Engineer: The target is a DUF3568 family protein from unclassified Opitutaceae: MTMKIPLVLSATLAVSALVTGCKTVDVSSRESGSMQAVYQYGEFSMLLNGTAPAAAAAAEAAIKELDLYAVSKKLNTYDAELVARTRKDQKVTIAINEVNSRQTMIKIRVGATGDLAVSRQIYDAVERNMAAGDKPAH

The starting binder is a nanobody: EVQLQESGGGLVQAGGSLRLSCAASGSSISNYFMGWYRQAPGKQREVVAVIASSGSAAYVDSVKGRFTISRDNAKNTVYLQMNSLKPEDTAVYYCNVQRVRGGSYSEWGKGTLVTVSS

The predicted pose of the binder on its target:
């Protein structure tokens, strides 16, 4: 009886195919310098330091800073969702989920198929508002 | 470190109003996220409202339009104005301070009891 070894190799190829749709995007953090976000299937994802409520307040500030049209906000203790629209009437969805006691995942989608440039712009505004406090100069 | 002291809790009838205060000491809160959380008997502590250093705020749905978080950085104090109170708002209310930059930092107040009677 012959075993089908190609089936095991096929599983390996499927994993490789999943990776081809993933991008890493360099982003700046005022605290940590250059970091990498993930952009996959139209969704921009990044870890933030802090709690979900702090990230939600920072996202609200970012929506105002970028002159987006706020549609809805939902805040829970460990997650949040903000929905806005751009001046071109693209839907912006910002999903926030705590990963652990110190870190929160933020996921940004702009439009049905995604928009990396606008998602990056929104992330940068959120990160600035997460790190709004300046330390005294050294 | 920041120390937090809440005040303004008490017994109030449904439909009434209270204003909670959270006085901070030890450091200025001007660059911190501030928040109000509450814990009802037999429940986990839940967020009520948070306010960024910019003044942007977020609220849990159950208090939107009734509660307002605000800050007065000159007095190093955060407020929660609670209007149209309901029995479901009965809880111990906790002030929270968070700093994200330069490493995570979080402190809690001792809490103030709010009881809303029917």
């Amino acid at each position: 009886m012959t075993m089908k070894i190609p089936l095991v190799l096929s599983a390996t190829l499927a994993v490789s195919a999943l990776v081809t749709g993933c991008k890493t995007v360099d982003v700046s953090s005022r605290e940590s310098g250059s970091m990498q976000a993930v952009y996959q299937y139209g969704e921009f994802s990044m870890l933030l330091n802090g709690t979900a409520p702090a990230a939600a307040a920072a996202a609200e500030a970012a929506i105002k800073e970028l002159d987006l049209y706020a549609v809805s906000k939902k805040l829970n203790t460990y997650d949040a969702e903000l929905v806005a629209r751009t001046r071109k009437d693209q839907k912006v969805t910002i999903a926030i989920n705590e990963v652990n006691s110190r870190q929160t995942m933020i996921k940004i989608r702009v439009g049905a198929t995604g928009d990396l440039a606008v998602s990056r712009q929104i992330y940068d505004a959120v990160e600035r508002n997460m790190a709004a406090g300046d330390k005294p100069a050294h | 470190e920041v120390q937090l002291q809440e005040s303004g809790g008490g017994l109030v009838q449904a439909g009434g109003s209270l204003r909670l205060s959270c006085a901070a000491s030890g450091s200025s809160i001007s660059n911190y996220f501030m928040g109000w959380y509450r814990q009802a008997p037999g429940k986990q502590r839940e967020v009520v409202a948070v306010i960024a250093s910019s003044g942007s705020a977020a609220y849990v749905d159950s208090v939107k339009g009734r509660f307002t978080i605000s800050r007065d950085n000159a007095k190093n104090t955060v407020y929660l104005q609670m209007n149209s109170l309901k029995p479901e708002d009965t809880a111990v209310y906790y002030c929270n301070v968070q700093r994200v930059r330069g490493g995570s930092y979080s402190e809690w107040g001792k809490g103030t009891l709010v009881t809303v009677s029917s």

Where do they meet?

Analyst: Numbering each chain sequentially, binder F33 in CDR1 and V50, S56 and A58 in CDR2 lie along the target's alanine-rich helix, from P53 to A61. Framework V47 rests against target L75 to T77, and CDR3 reaches target T51 and M130. All structures and binding effects here come from prediction, not laboratory measurement. Each candidate is compared with the parent, the best design so far.

Engineer: Tell me whether V50F with A52Y affects binding.

Analyst: It seems to: predicted binding weakens sharply. V50 sits against target P53, while A52 has no steady partner. With both enlarged, no reliable pose emerges, perhaps because the rings lack room.

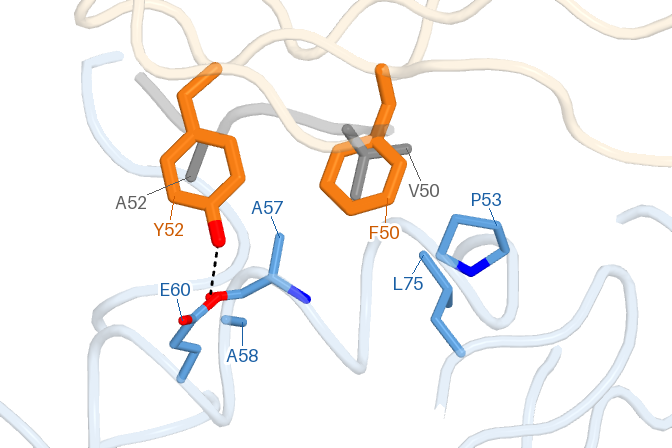
V50F and A52Y near target P53 and A57, with old side chains gray, new ones orange and target residues blue. These views use one predicted model apiece and draw its polar contacts as dashes; the description keeps to bonds found in a majority of the models.

Engineer: Does the A52S, S56F candidate hold on more tightly?

Analyst: By prediction, yes, and it becomes the parent. S52 grazes target A57, and position 56 extends its reach from target A61 to E60 and K64. The ring plausibly covers their carbon stems, though either change could contribute.

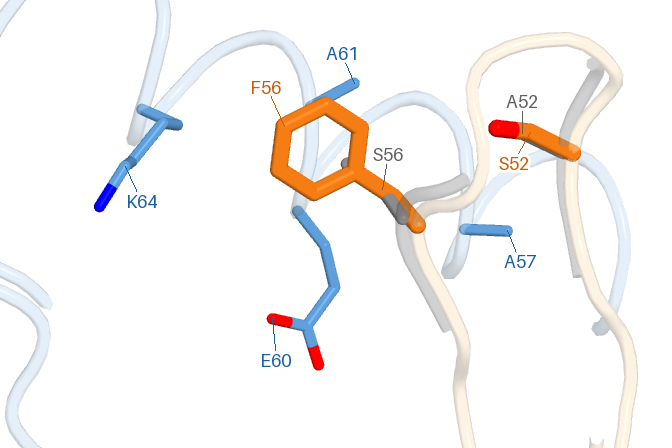
S56F and A52S beside target A57, E60, A61 and K64.

Engineer: Is F56L with A58F a gain in affinity?

Analyst: No, computed affinity is about unchanged, so the parent stays. F58 gives up target A57 but adds K73, K74, L75 and L82. Possibly offsetting that, L56 loses target E60, and binder K64 loses its hydrogen bond to the target's K73 backbone.

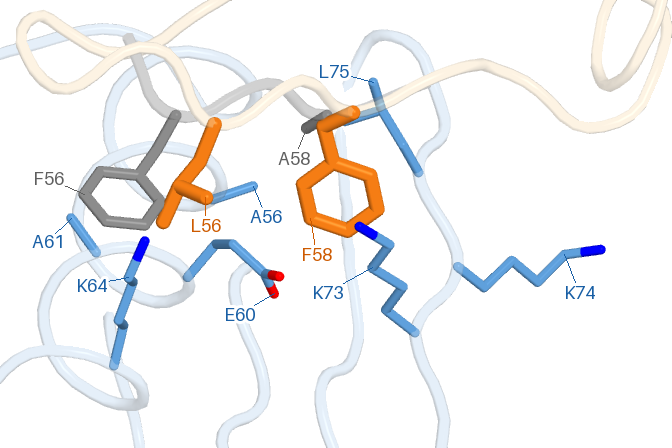
A58F and F56L near target A56, A61, K73 and L75.

Engineer: In what direction, if any, would N31E with F33L move binding?

Analyst: Downward, as modelled. Position 31 trades target G133 for K135, while L33 keeps target A54 but loses A57 and M130. Thinner coverage of the helices may be the cost.

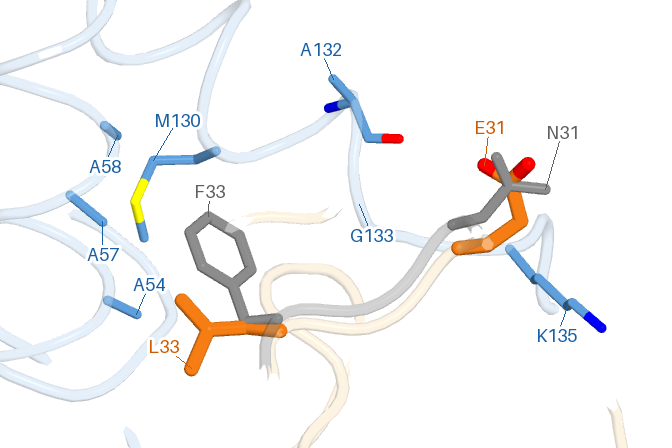
N31E and F33L near target A54, M130, G133 and K135.

Engineer: Does A58L with Q98F leave affinity intact?

Analyst: Predicted affinity actually increases, and both changes carry forward. L58 keeps target A56 and swaps A57 for E60 and K73. F98 exchanges a hydrogen bond to target T51 for contact with A54, suggesting that nonpolar packing suits this helix. Binder D61 also gains a salt bridge to target K74.

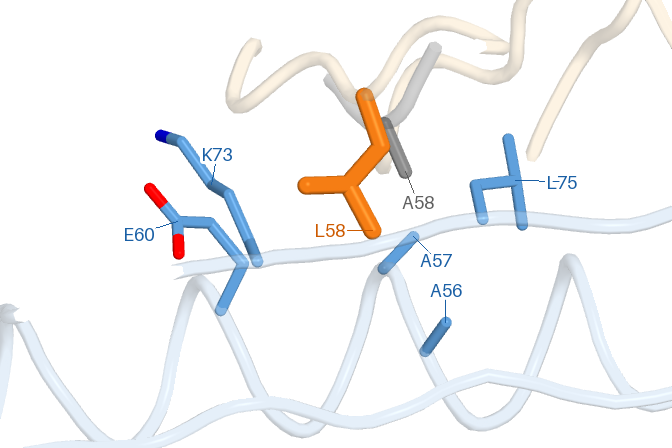
A58L among target A56, E60 and K73.

Engineer: What is the expected affinity change for S52L with S104N?

Analyst: A predicted decrease. L52 presses more firmly on target A57, and N104 hydrogen-bonds to the target's R102 backbone. However, binder F33 loses target A57 and A58, so leucine may be crowding out its neighbour.

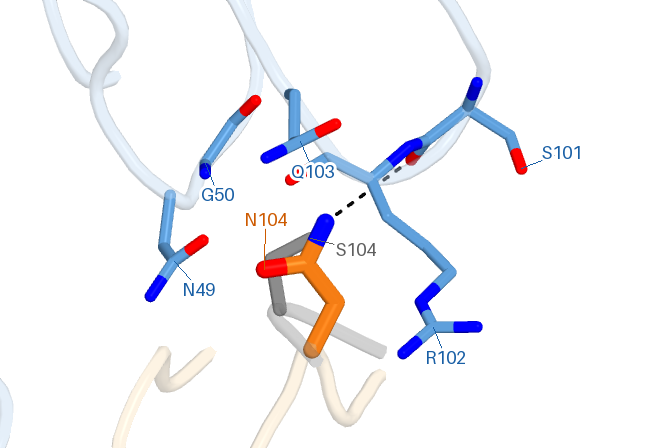
S104N near target N49, G50 and R102.

Engineer: Tell me whether S52T with F98Y affects binding.

Analyst: It doesn't appear to in the prediction, so neither is kept. T52 settles against target A57, while Y98 retains target A54, adds G50 and M130, and hydrogen-bonds to the N49 backbone. These extra contacts bring no evident benefit.

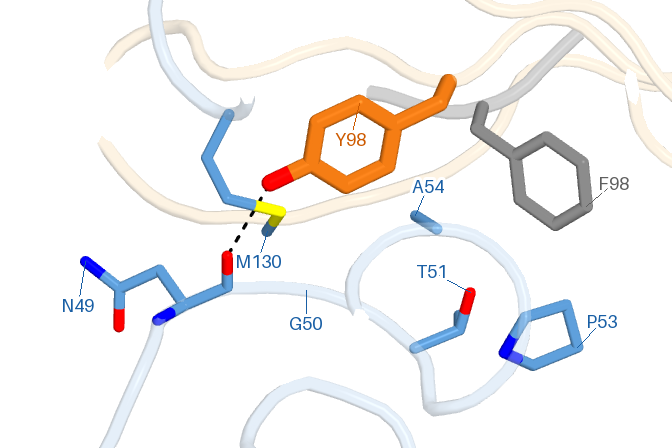
F98Y beside target N49, G50, A54 and M130.

Engineer: Does the S54Y, F56V candidate hold on more tightly?

Analyst: Seemingly not; its modelled grip stays similar, and the parent stands. Y54 loses serine's light touch on target A61. V56 keeps target A61 and trades K64 for E60, so a smaller hydrophobic residue seems adequate there.

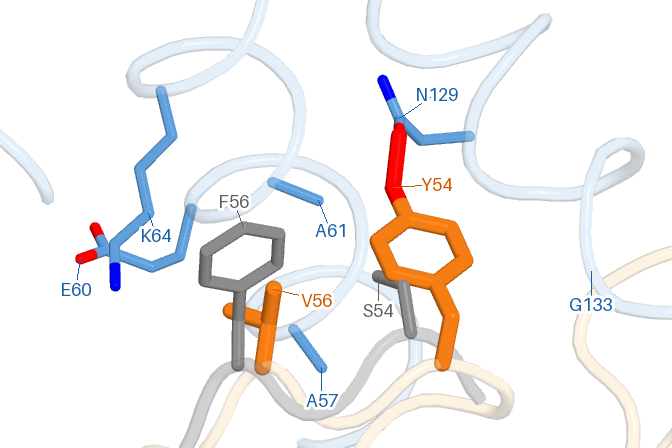
F56V and S54Y near target E60, A61 and K64.

Engineer: Is S52P with R101M a gain in affinity?

Analyst: No, it greatly reduces predicted affinity. R101 has a salt bridge and a backbone hydrogen bond with target D134, whereas uncharged methionine only skims the surface. P52 meets target A57 but might distort CDR2, since binder F56 loses target A61. Either change could be responsible.

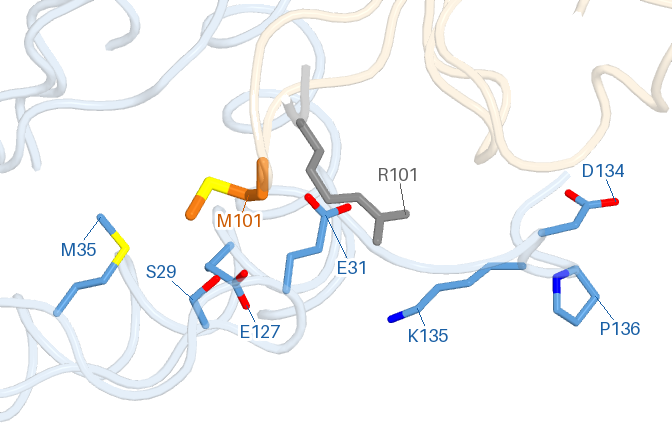
R101M near target E31, E127 and D134.

Engineer: In what direction, if any, would F98D with V100T move binding?

Analyst: Steeply downward in the prediction, and the pose shifts. D98 stays against target A54 and hydrogen-bonds to T51. T100 replaces packing against target M130 and D134 with a bond to the M130 backbone. These bonds probably fail to repay the cost of stripping water from polar groups.

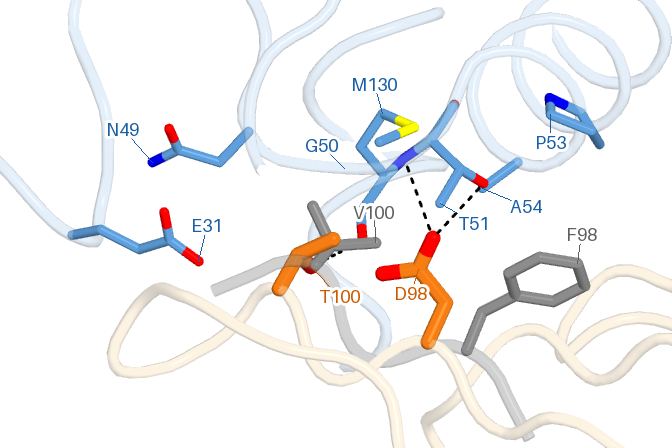
V100T and F98D near target T51, A54 and M130.

Engineer: Do L58A, F98Q and V100S together leave affinity intact?

Analyst: No, computed affinity drops heavily, with no dependable pose. The first two changes restore an earlier parent that does dock, leaving V100S as the only difference. That points to valine's packing against target M130 and D134 as important.

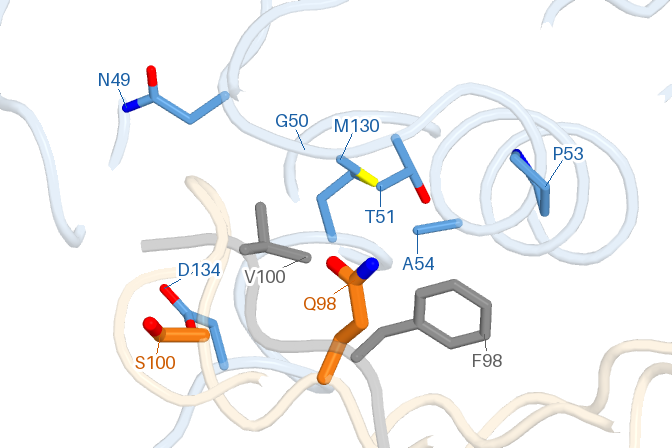
V100S and F98Q laid onto the parent's pose, near target A54, M130 and D134.

Engineer: What is the expected affinity change for F33Q with F56D?

Analyst: A large predicted decrease, without a credible pose. The parent's F33 covers target A54, A57, A58 and N129, and its F56 covers target A61 and K64. Both rings go at once, and aspartate may also repel target E60.

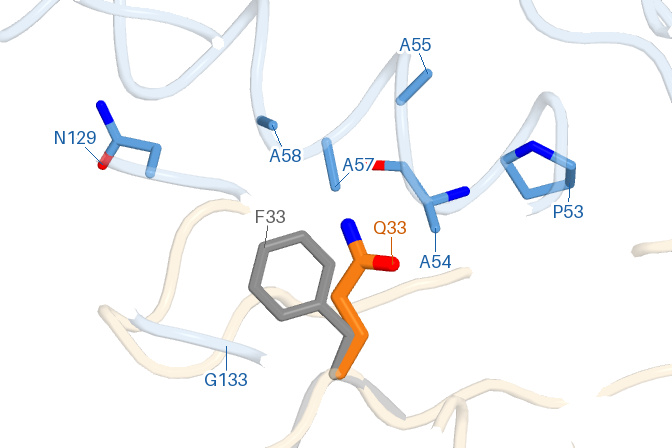
F33Q laid onto the parent's pose, near target A54, A57, A58 and N129.

Engineer: Tell me whether Y32W, F33N and R99G together affect binding.

Analyst: They seem to: predicted binding improves, making this the parent. Where Y32 only brushes target G133, W32 lies across G133, D134 and K135. N33 covers less helix but keeps target A57 and hydrogen-bonds to the N129 backbone. G99 gives up a faint touch on target D134. Binder Y37 also gains target P53, and binder V50 and V60 gain target L75. No single change can take the credit.

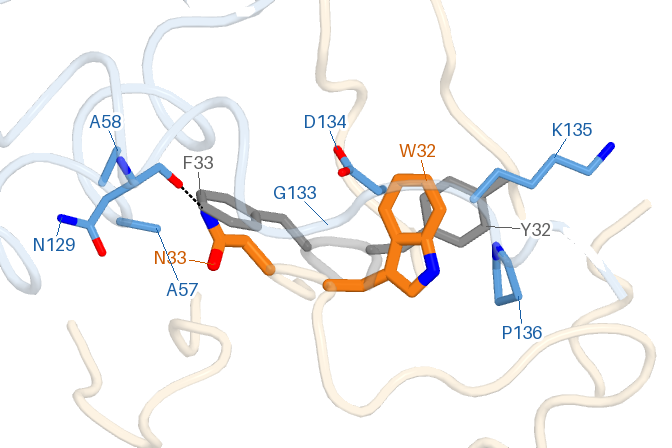
F33N and Y32W near target A57, N129, G133, D134 and K135.

Engineer: Does the S27V, N33Q, S52D candidate hold on more tightly?

Analyst: Seemingly not; its modelled grip loosens drastically, leaving its placement uncertain. In the parent, S27 just reaches target P136, and S52 skims target A57 and A61. Longer glutamine might spoil the bond to target N129, while aspartate would put charge against alanines.

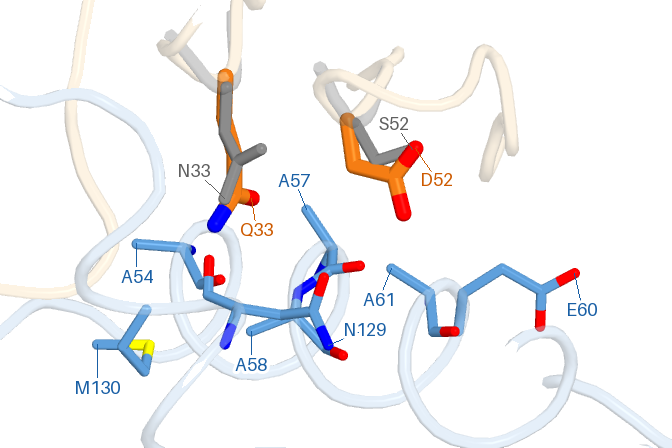
N33Q and S52D laid onto the parent's pose, near target A57, A61 and N129.

Engineer: Is S52G with S53G a gain in affinity?

Analyst: No, predicted affinity falls a long way. Light contacts with target A57, A61 and A132 vanish, binder N33 loses target A57 and N129, and binder Y37 loses target P53. Paired glycines may make CDR2 too flexible to support its neighbours.

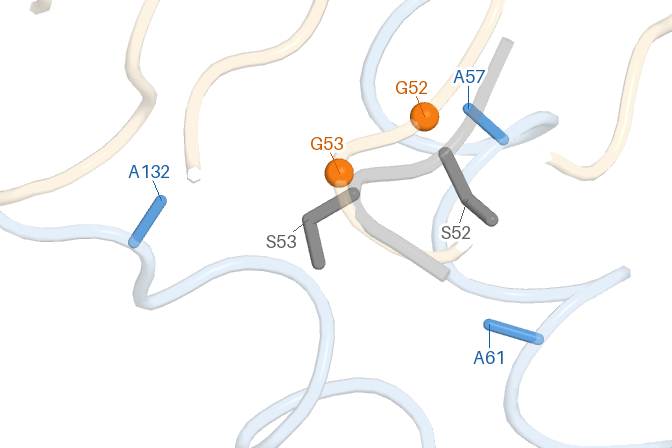
S52G and S53G near target A57, A61 and A132.

Engineer: In what direction, if any, would N33D with Y59R move binding?

Analyst: Far downward, as computed, with no trustworthy pose. Aspartate lacks the amide that lets N33 donate a hydrogen bond to the target's N129 backbone. That is a plausible cause, though replacing Y59, which grazes target L75, may matter too.

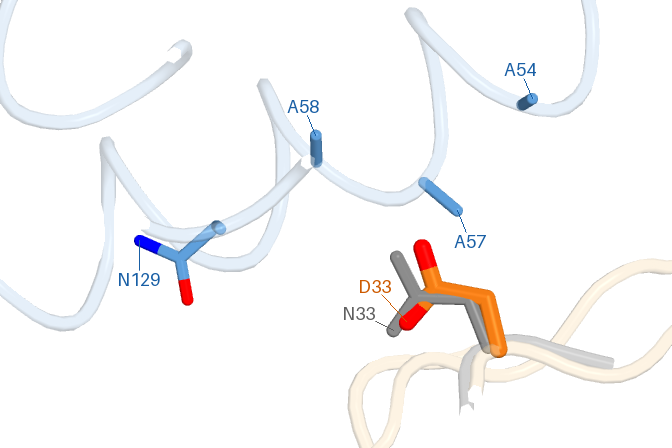
N33D laid onto the parent's pose, near target A57 and N129.

Engineer: Does L58F with R101L leave affinity intact?

Analyst: No, predicted affinity drops sharply, and no convincing pose forms. The parent's L58 fits among target A56, E60, K73 and L82, while its R101 now forms a salt bridge with target E31. Since an earlier candidate tolerates F58, the lost charge is the likelier cause.

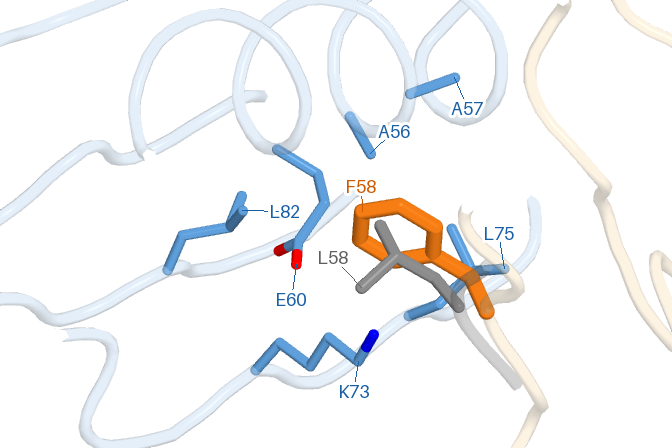
L58F among target A56, E60, K73 and L82.

Engineer: Which design comes out best?

Analyst: The one carrying Y32W, F33N, A52S, S56F, A58L, Q98F and R99G, predicted to bind far better than the start: EVQLQESGGGLVQAGGSLRLSCAASGSSISNWNMGWYRQAPGKQREVVAVISSSGFALYVDSVKGRFTISRDNAKNTVYLQMNSLKPEDTAVYYCNVFGVRGGSYSEWGKGTLVTVSS

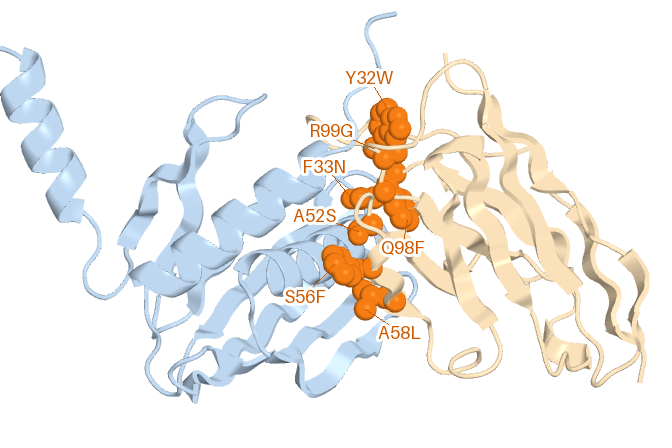
The final complex, with the target pale blue, the binder pale orange and changed side chains as orange spheres.

Engineer: What does this target want from a binder?

Analyst: The predictions favor hydrophobic coverage of its helices and adjoining strand, supplied by binder V47, V50, F56, L58, F98 and V100. Around that core, they favor tryptophan at 32 against the target's G133 to K135 loop, asparagine at 33 bonding to the target backbone, and salt bridges from binder D61 to target K74 and from binder R101 to target E31 or D134. Binder position 52 appears to suit serine or threonine.

Because the changes come in groups, the cautions are inferences. On the binder, the predictions discourage paired rings at 50 and 52, paired glycines at 52 and 53, aspartate facing the alanine-rich helix, polar replacements for V100, and losing the positive charge at 101.